The binder covers a mostly helical patch on a GYD domain-containing protein from Chloroflexota. Phenylalanine, leucine, valine and several alanines make the middle hydrophobic, while a glutamate and a few polar side chains line the rim.

Target sequence: MAQYLWQSSLTSAAWKGIMSGDQSAISGELGSTAENFGGSVLHSWVAFGENDFIALVEMPSNENMAAFVLAMTVNGFYSQGKTTVLLSTDESGGALDQAAAYHNLG

The minibinder has three helices and meets this patch with the first two.

Starting sequence: SERERIERRLRELLFGLSALLNLLERALEEGDVKKAENFARVAKEAVEYIRDLLEEHPDVDEDIVETYERLERRLERIAEEVEEAEEEHHHH

Predicted complex (target, then binder):
């Protein structure tokens, strides 16, 4: 399992739904879609700014995440955004050890 | 430029569609008919979404259109397999 930060924007349709009180149906679709692609939504936020929707998502692979983002894009509530794969401190430390080993060989 | 932004968006969507079709094929291999049905439905929606975007931007790079057409044909073949799996599951 890997973690991803997904930054996107809610469409006019999504905002109309939120303003009319249908927010739980919109957030429920986010969670169920993540489960359909083998993952889960760990946290989500509505934010002020260019990316007014942010989610922390856990997925089995980059492939599963890419398919999930596509699904959320085509459902009409989210615009296409940005996905960032997140590395734990342990994973980033492993990358630094590889860089150090490579440097010492030269 | 706006053309470069649209082409980048299209390439990202096509990458997602390719990933989804891979997952769809795996669901069929695993015999998970419900998952395969769900993935096929999303893939069909994605094909329509991308087609509409391509119609709005007819001057995008030819390789984007060729990739779209290849993935659309791939989905058509897989969708037949999903329908066959649905009939088997329904009759049991």

Every gain, loss or tie below is a computational estimate, as is every structure, and nothing is measured. Each round makes several substitutions in the best design so far, so their individual effects can only be inferred.

## Round 1

The substitutions are E12F, L20T and F39V. Binder Glu12 hydrogen-bonds to target Gln80, Leu20 lies against target Phe37, Ala67 and Leu70, and Phe39 also meets target Phe37. Incorporating them is predicted to reduce affinity sharply.

Phe12 finds target Val69, but Thr20 and Val39 only graze the surface, and binder Leu17 and Asn22 lose their contacts. The smaller side chains probably leave the hydrophobic centre underfilled.

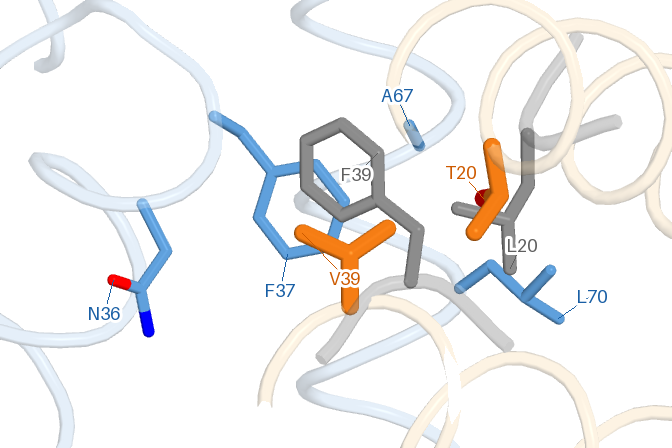
L20T and F39V beside target Asn36, Phe37, Ala67 and Leu70, with old side chains gray, new ones orange and target residues blue. Dashes in these pictures mark polar contacts in a single prediction; the description keeps to bonds found in a majority of the models.

## Round 2

E37R and L53M in helix 2 and I78L in helix 3 replace residues with no lasting target contact. Scored against the starting design, the variant's predicted binding is about equivalent.

The new residues also stay off the target, which likely explains the tie. They are not kept.

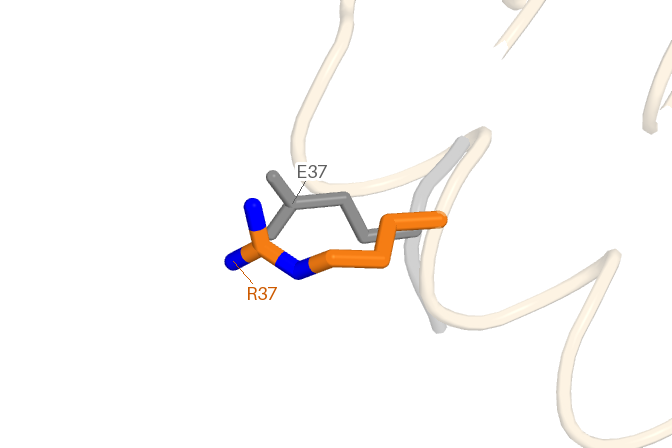
E37R, with no target residue near enough to draw.

## Round 3

Next come E29R, F39R and Y49K. Binder Glu29 has no steady partner, Phe39 touches target Phe37, and Tyr49 covers target Thr73 and Val74. Were the binder to take these on, a large loss of binding would be expected.

Arg39 keeps the Phe37 contact and hydrogen-bonds to the target's Asn36 backbone, while Lys49 holds only Val74. Charged chains may be poor replacements for rings on this surface.

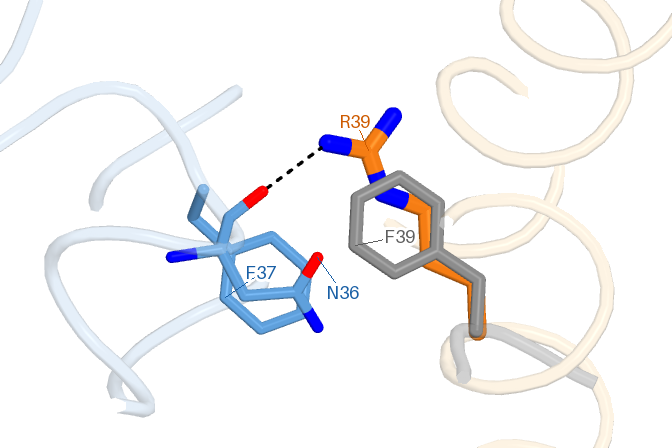
F39R beside target Asn36 and Phe37.

## Round 4

E12K, A19E and V42T alter residues touching target Gln80, Glu63 and Ala71, respectively. The result is modelled as a far looser binder than the starting design.

Lys12 moves to target Gly106, and Thr42 stays on Ala71. Glu19 sits against target Glu63, which loses its hydrogen bond with binder Asn22 and its salt bridge with binder Arg26. Repulsion between the two carboxylates is a likely contributor.

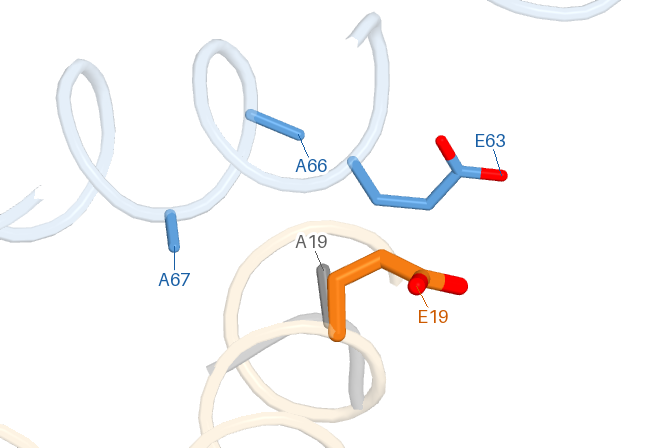
A19E near target Glu63, Ala66 and Ala67.

## Round 5

This round tries F15G, R26H and A46D. Binder Phe15 rests on target Ala66, Arg26 pairs with target Glu63, and Ala46 faces target Leu70. With these substitutions, predicted affinity falls steeply.

No reliable bound arrangement emerges, so there are no new contacts to read. Burying an aspartate against leucine would plausibly be costly, as would putting glycine in a helix.

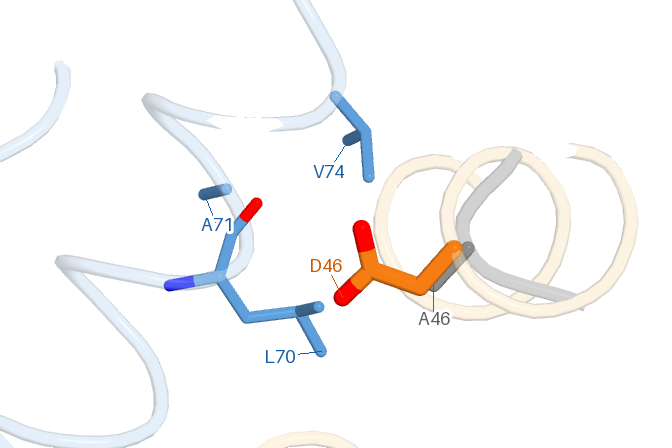
A46D overlaid on the earlier pose, near target Leu70, Ala71 and Val74.

## Round 6

Here the set is G16M, R26N and Y49M. Binder Gly16 skims target Ala66, Ala67 and Leu70, Arg26 pairs with target Glu63, and Tyr49 covers target Thr73 and Val74. Relative to the starting design, the computed association weakens greatly.

The binder cannot be placed with confidence. Losing both a salt bridge and a ring may matter, and methionine's fit at 16 stays unresolved.

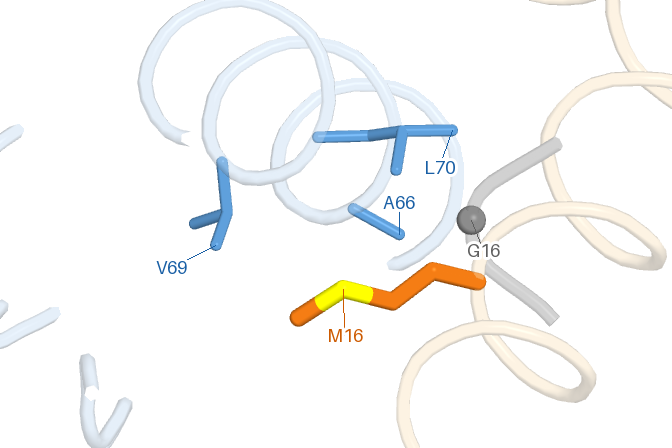
G16M near target Ala66, Val69 and Leu70.

## Round 7

G16Q, F39Y and Y49F change that same glycine, the ring on target Phe37, and the ring on target Thr73 and Val74. Incorporating them is predicted to boost affinity, and this becomes the best design so far.

Gln16 lies against target Ala66 and Leu70, while binder Phe15 gives up Ala66. Tyr39 keeps Phe37 and adds packing and a backbone hydrogen bond at target Asn36. Phe49 retains both partners. The gain plausibly comes from filling space and adding a polar anchor without sacrificing either ring.

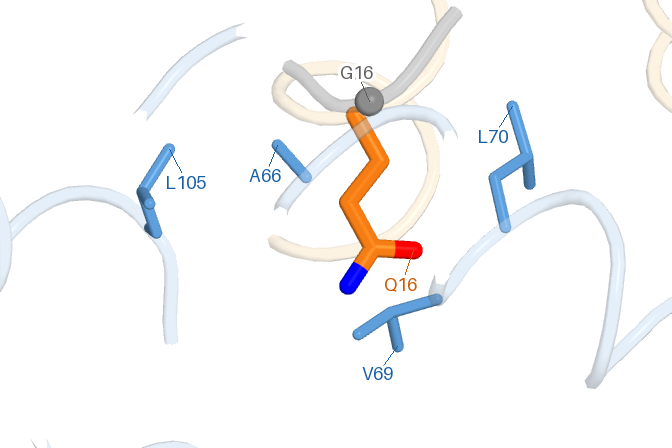
G16Q among target Ala66, Val69, Leu70 and Leu105.

## Round 8

Onto that design go R9E, A46W and F49I. Binder Arg9 brushes target Gln80, Ala46 faces target Leu70, and Phe49 covers target Thr73 and Val74. Against the best design so far, predicted binding is judged far worse.

The model yields no dependable complex. Tryptophan is probably too large for alanine's space, and isoleucine may cover less than the ring does.

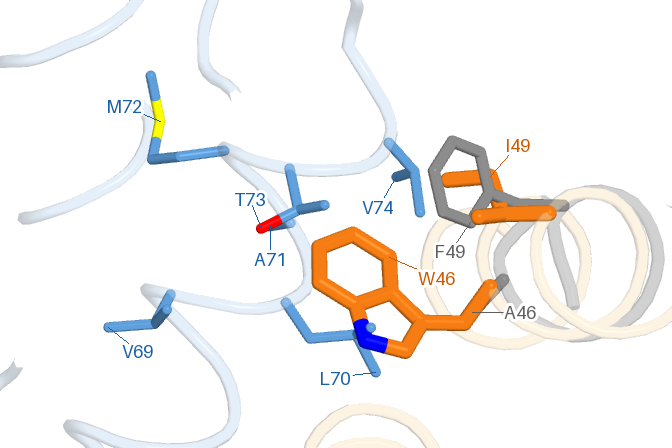
A46W and F49I overlaid on the earlier pose, along target Val69 through Val74.

## Round 9

R9E returns with F15A and E88A. Binder Arg9 brushes target Gln80, Phe15 now leans on target Leu105, and Glu88 in helix 3 has no steady partner. Were the binder to adopt these, binding would be expected to improve, so all three carry forward.

Glu9 still only brushes Gln80, neither alanine holds the target, and binder Val42 gains contact with target Phe37. These small shifts do not clearly explain the improvement.

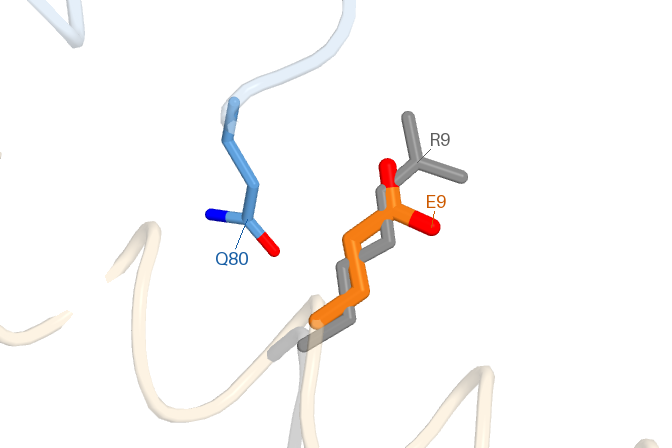
R9E beside target Gln80.

## Round 10

The substitutions are L13Y, L20Y and L23E. Binder Leu13 skims target Leu70, Thr73 and Gln80, Leu20 occupies the hydrophobic centre, and Leu23 meets target Glu63 and Asn64. The resulting binder is predicted to be much looser than the round 9 design.

Its placement is uncertain. Tyr20 may crowd the centre, and Glu23 would bring like charge toward Glu63.

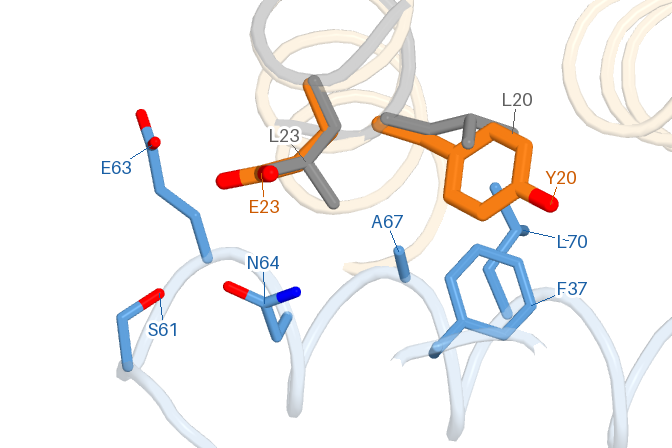
L20Y and L23E overlaid on the earlier pose, near target Phe37, Glu63, Asn64, Ala67 and Leu70.

## Round 11

E9D, L20Q and F49W affect the light touch on target Gln80, the central leucine, and the ring over target Thr73 and Val74. With them, computed affinity drops heavily.

No trustworthy pose results. Glutamine would put a polar amide among hydrophobic neighbours, and tryptophan may be too bulky at 49.

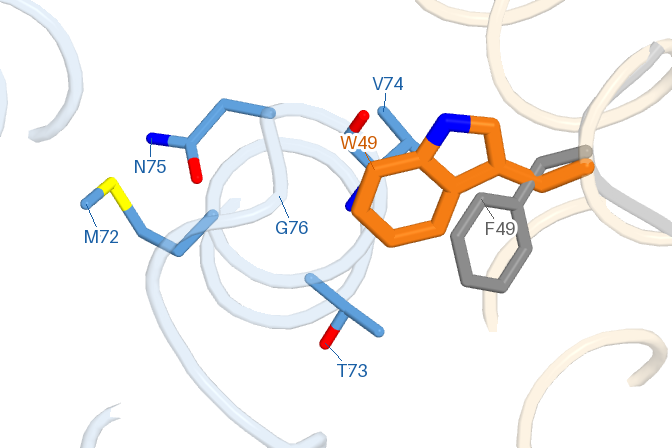
F49W overlaid on the earlier pose, beside target Met72 through Gly76.

## Round 12

L20F, Y39H and V42K all replace residues touching target Phe37, with Val42 also reaching target Ala71. Relative to the best design so far, they greatly weaken the modelled association.

Without a reliable complex the cause is conjecture, but a buried lysine and a rigid ring at 20 could both disrupt this cluster.

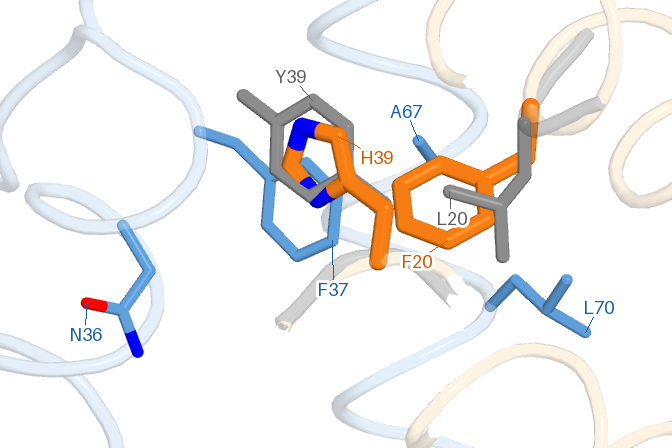
L20F and Y39H overlaid on the earlier pose, near target Asn36, Phe37, Ala67 and Leu70.

## Round 13

Next are E9I, A19V and E45K. Binder Glu9 and Glu45 graze target Gln80 and Val74, respectively, and Ala19 abuts target Glu63. Incorporating these is expected to cut affinity severely.

All three new residues pack against those partners, and binder Glu12 and Asn38 gain contacts. However, target Glu63 loses its bonds to binder Asn22 and Arg26, and binder Gln16 leaves target Ala66. Together with round 4, this suggests that even uncharged bulk at 19 disturbs the Glu63 network.

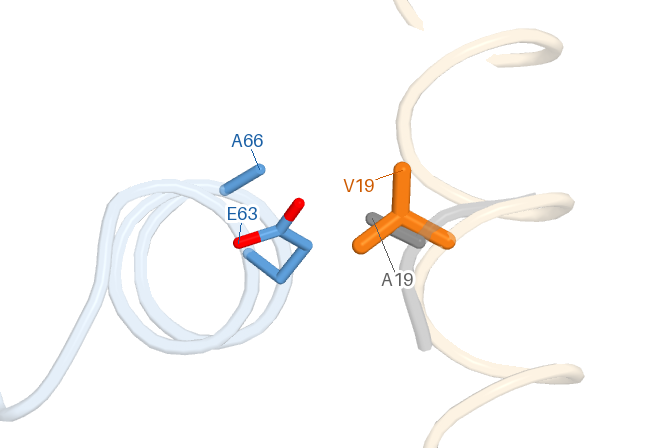
A19V beside target Glu63 and Ala66.

## Round 14

This round combines L13N, Y39F and F49V. Binder Leu13 only skims the target, Tyr39 engages target Asn36 and Phe37, and Phe49 covers target Thr73 and Val74. Predicted binding is judged worse than that of the best design so far.

Asn13 remains marginal, Phe39 keeps only Phe37, and Val49 has no steady contact, while nearby packing shifts. The missing hydrogen bond and the shorter reach at 49 probably both count.

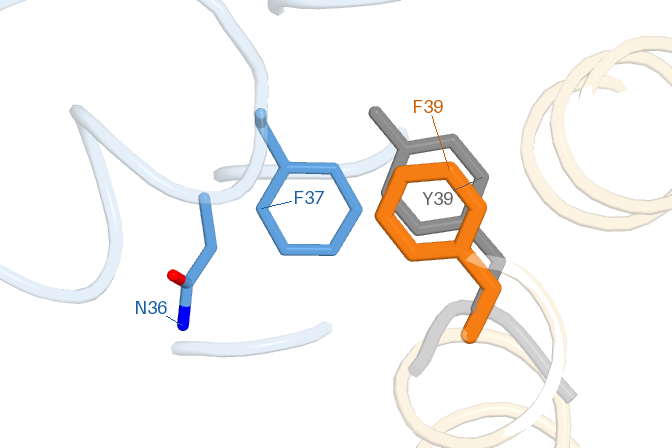
Y39F beside target Asn36 and Phe37.

## Round 15

E9N, A19N and F49D replace the residues by target Gln80, by target Glu63, and over target Thr73 and Val74. Were the binder to take them on, the predicted result would be a major loss of binding.

The bound geometry is unresolved. Asparagine may crowd Glu63, and aspartate is a poor match for valine's hydrocarbon surface.

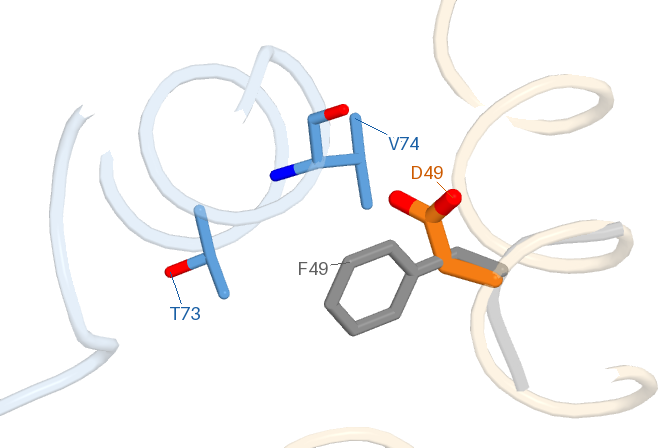
F49D overlaid on the earlier pose, beside target Thr73 and Val74.

## Round 16

E12Y, Q16L and L20Y run along helix 1, where Glu12 meets target Gln80, Gln16 meets target Ala66 and Leu70, and Leu20 fills the centre. This variant is computed to be a far looser binder than the best design so far.

It has no convincing placement. Tyr20 is again a suspect, though its companions cannot be cleared.

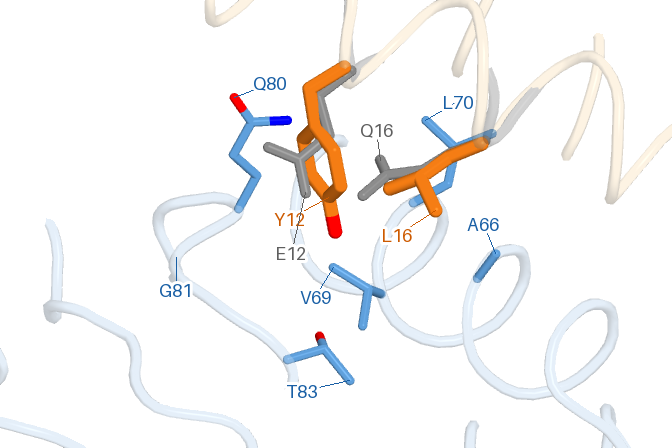
E12Y and Q16L overlaid on the earlier pose, near target Ala66, Val69, Leu70 and Gln80.

## Round 17

Now come L20P, Y39R and A46V. Binder Leu20 and Ala46 share target Leu70, while Tyr39 holds target Asn36 and Phe37. With this set, predicted affinity falls sharply.

No dependable contacts can be read. Proline likely distorts helix 1 at the centre of the interface.

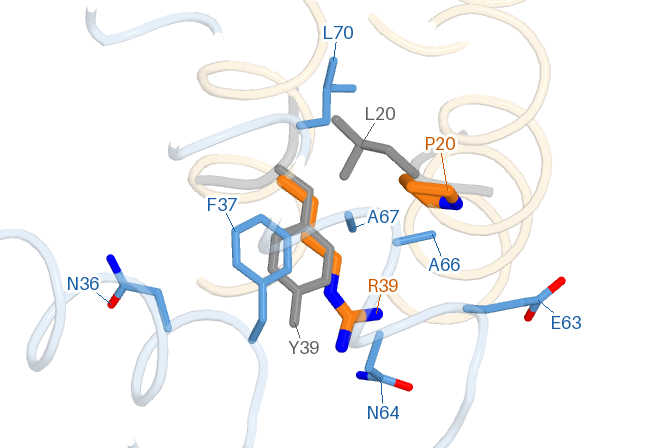
L20P and Y39R overlaid on the earlier pose, near target Asn36, Phe37, Ala67 and Leu70.

## Round 18

L20M, Y39V and F49P change two residues on target Phe37 and the ring on target Thr73 and Val74. Relative to the best design so far, the predicted association is much weaker.

The complex is uncertain. Removing both rings and placing proline in helix 2 could suffice, so little is learned about methionine.

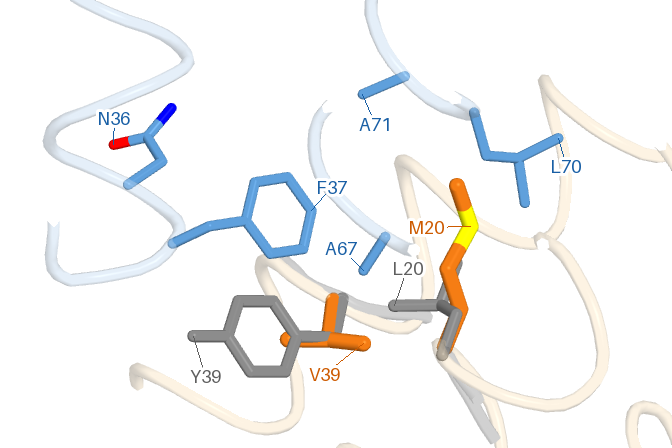
L20M and Y39V overlaid on the earlier pose, near target Asn36, Phe37, Ala67, Leu70 and Ala71.

## Round 19

E9L and E12Y replace the glutamates by target Gln80, and Y39I replaces the tyrosine on target Asn36 and Phe37. Incorporating them is predicted to lower affinity greatly.

Again the binder has no reliable placement. Isoleucine offers neither ring nor hydroxyl, which may account for part of the loss.

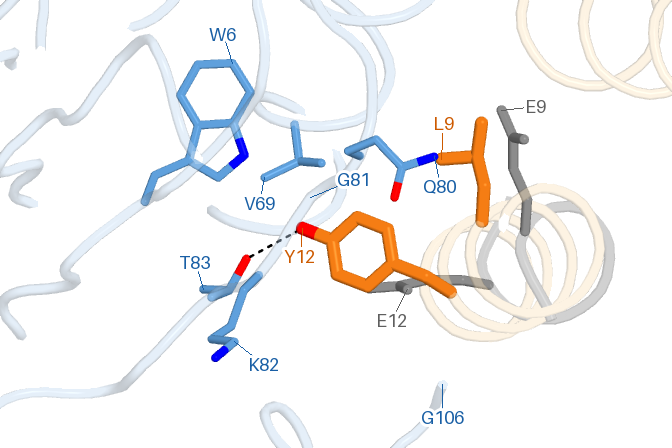
E12Y and E9L near target Trp6, Val69, Gln80 and Lys82.

## What this surface asks for

The best design overall comes from round 9 and carries R9E, F15A, G16Q, F39Y, Y49F and E88A. It is predicted to bind better than the start, with a confidently modelled interface.

Final sequence: SERERIERELRELLAQLSALLNLLERALEEGDVKKAENYARVAKEAVEFIRDLLEEHPDVDEDIVETYERLERRLERIAEEVEEAEEAHHHH

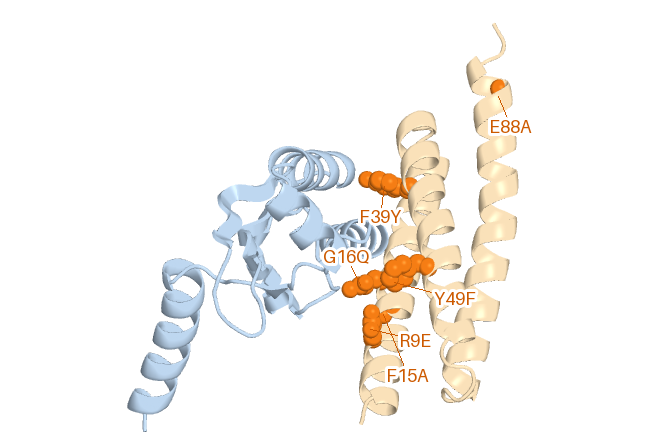
The final complex, with the target pale blue, the binder pale orange and side chains that differ from the start as orange spheres.

The predictions favor a closely fitted hydrophobic centre, with binder Leu17, Leu20, Val42 and Ala46 covering target Phe37, Ala67, Leu70 and Ala71. Every variant replacing Leu20, Val42 or Ala46 fares far worse, although always alongside other substitutions. Around that centre, they favor glutamine at 16 to reach target Ala66 and Leu70, tyrosine at 39 for target Phe37 and the Asn36 backbone, and phenylalanine at 49 over target Thr73 and Val74.

At the rim, they favor a small alanine at 19, leaving binder Asn22 and Arg26 free to engage target Glu63. They argue against extra bulk at 19, 20 or 46, acidic residues near target Glu63, polar or charged groups in the centre, loss of the rings at 39 and 49, and proline in either contacting helix.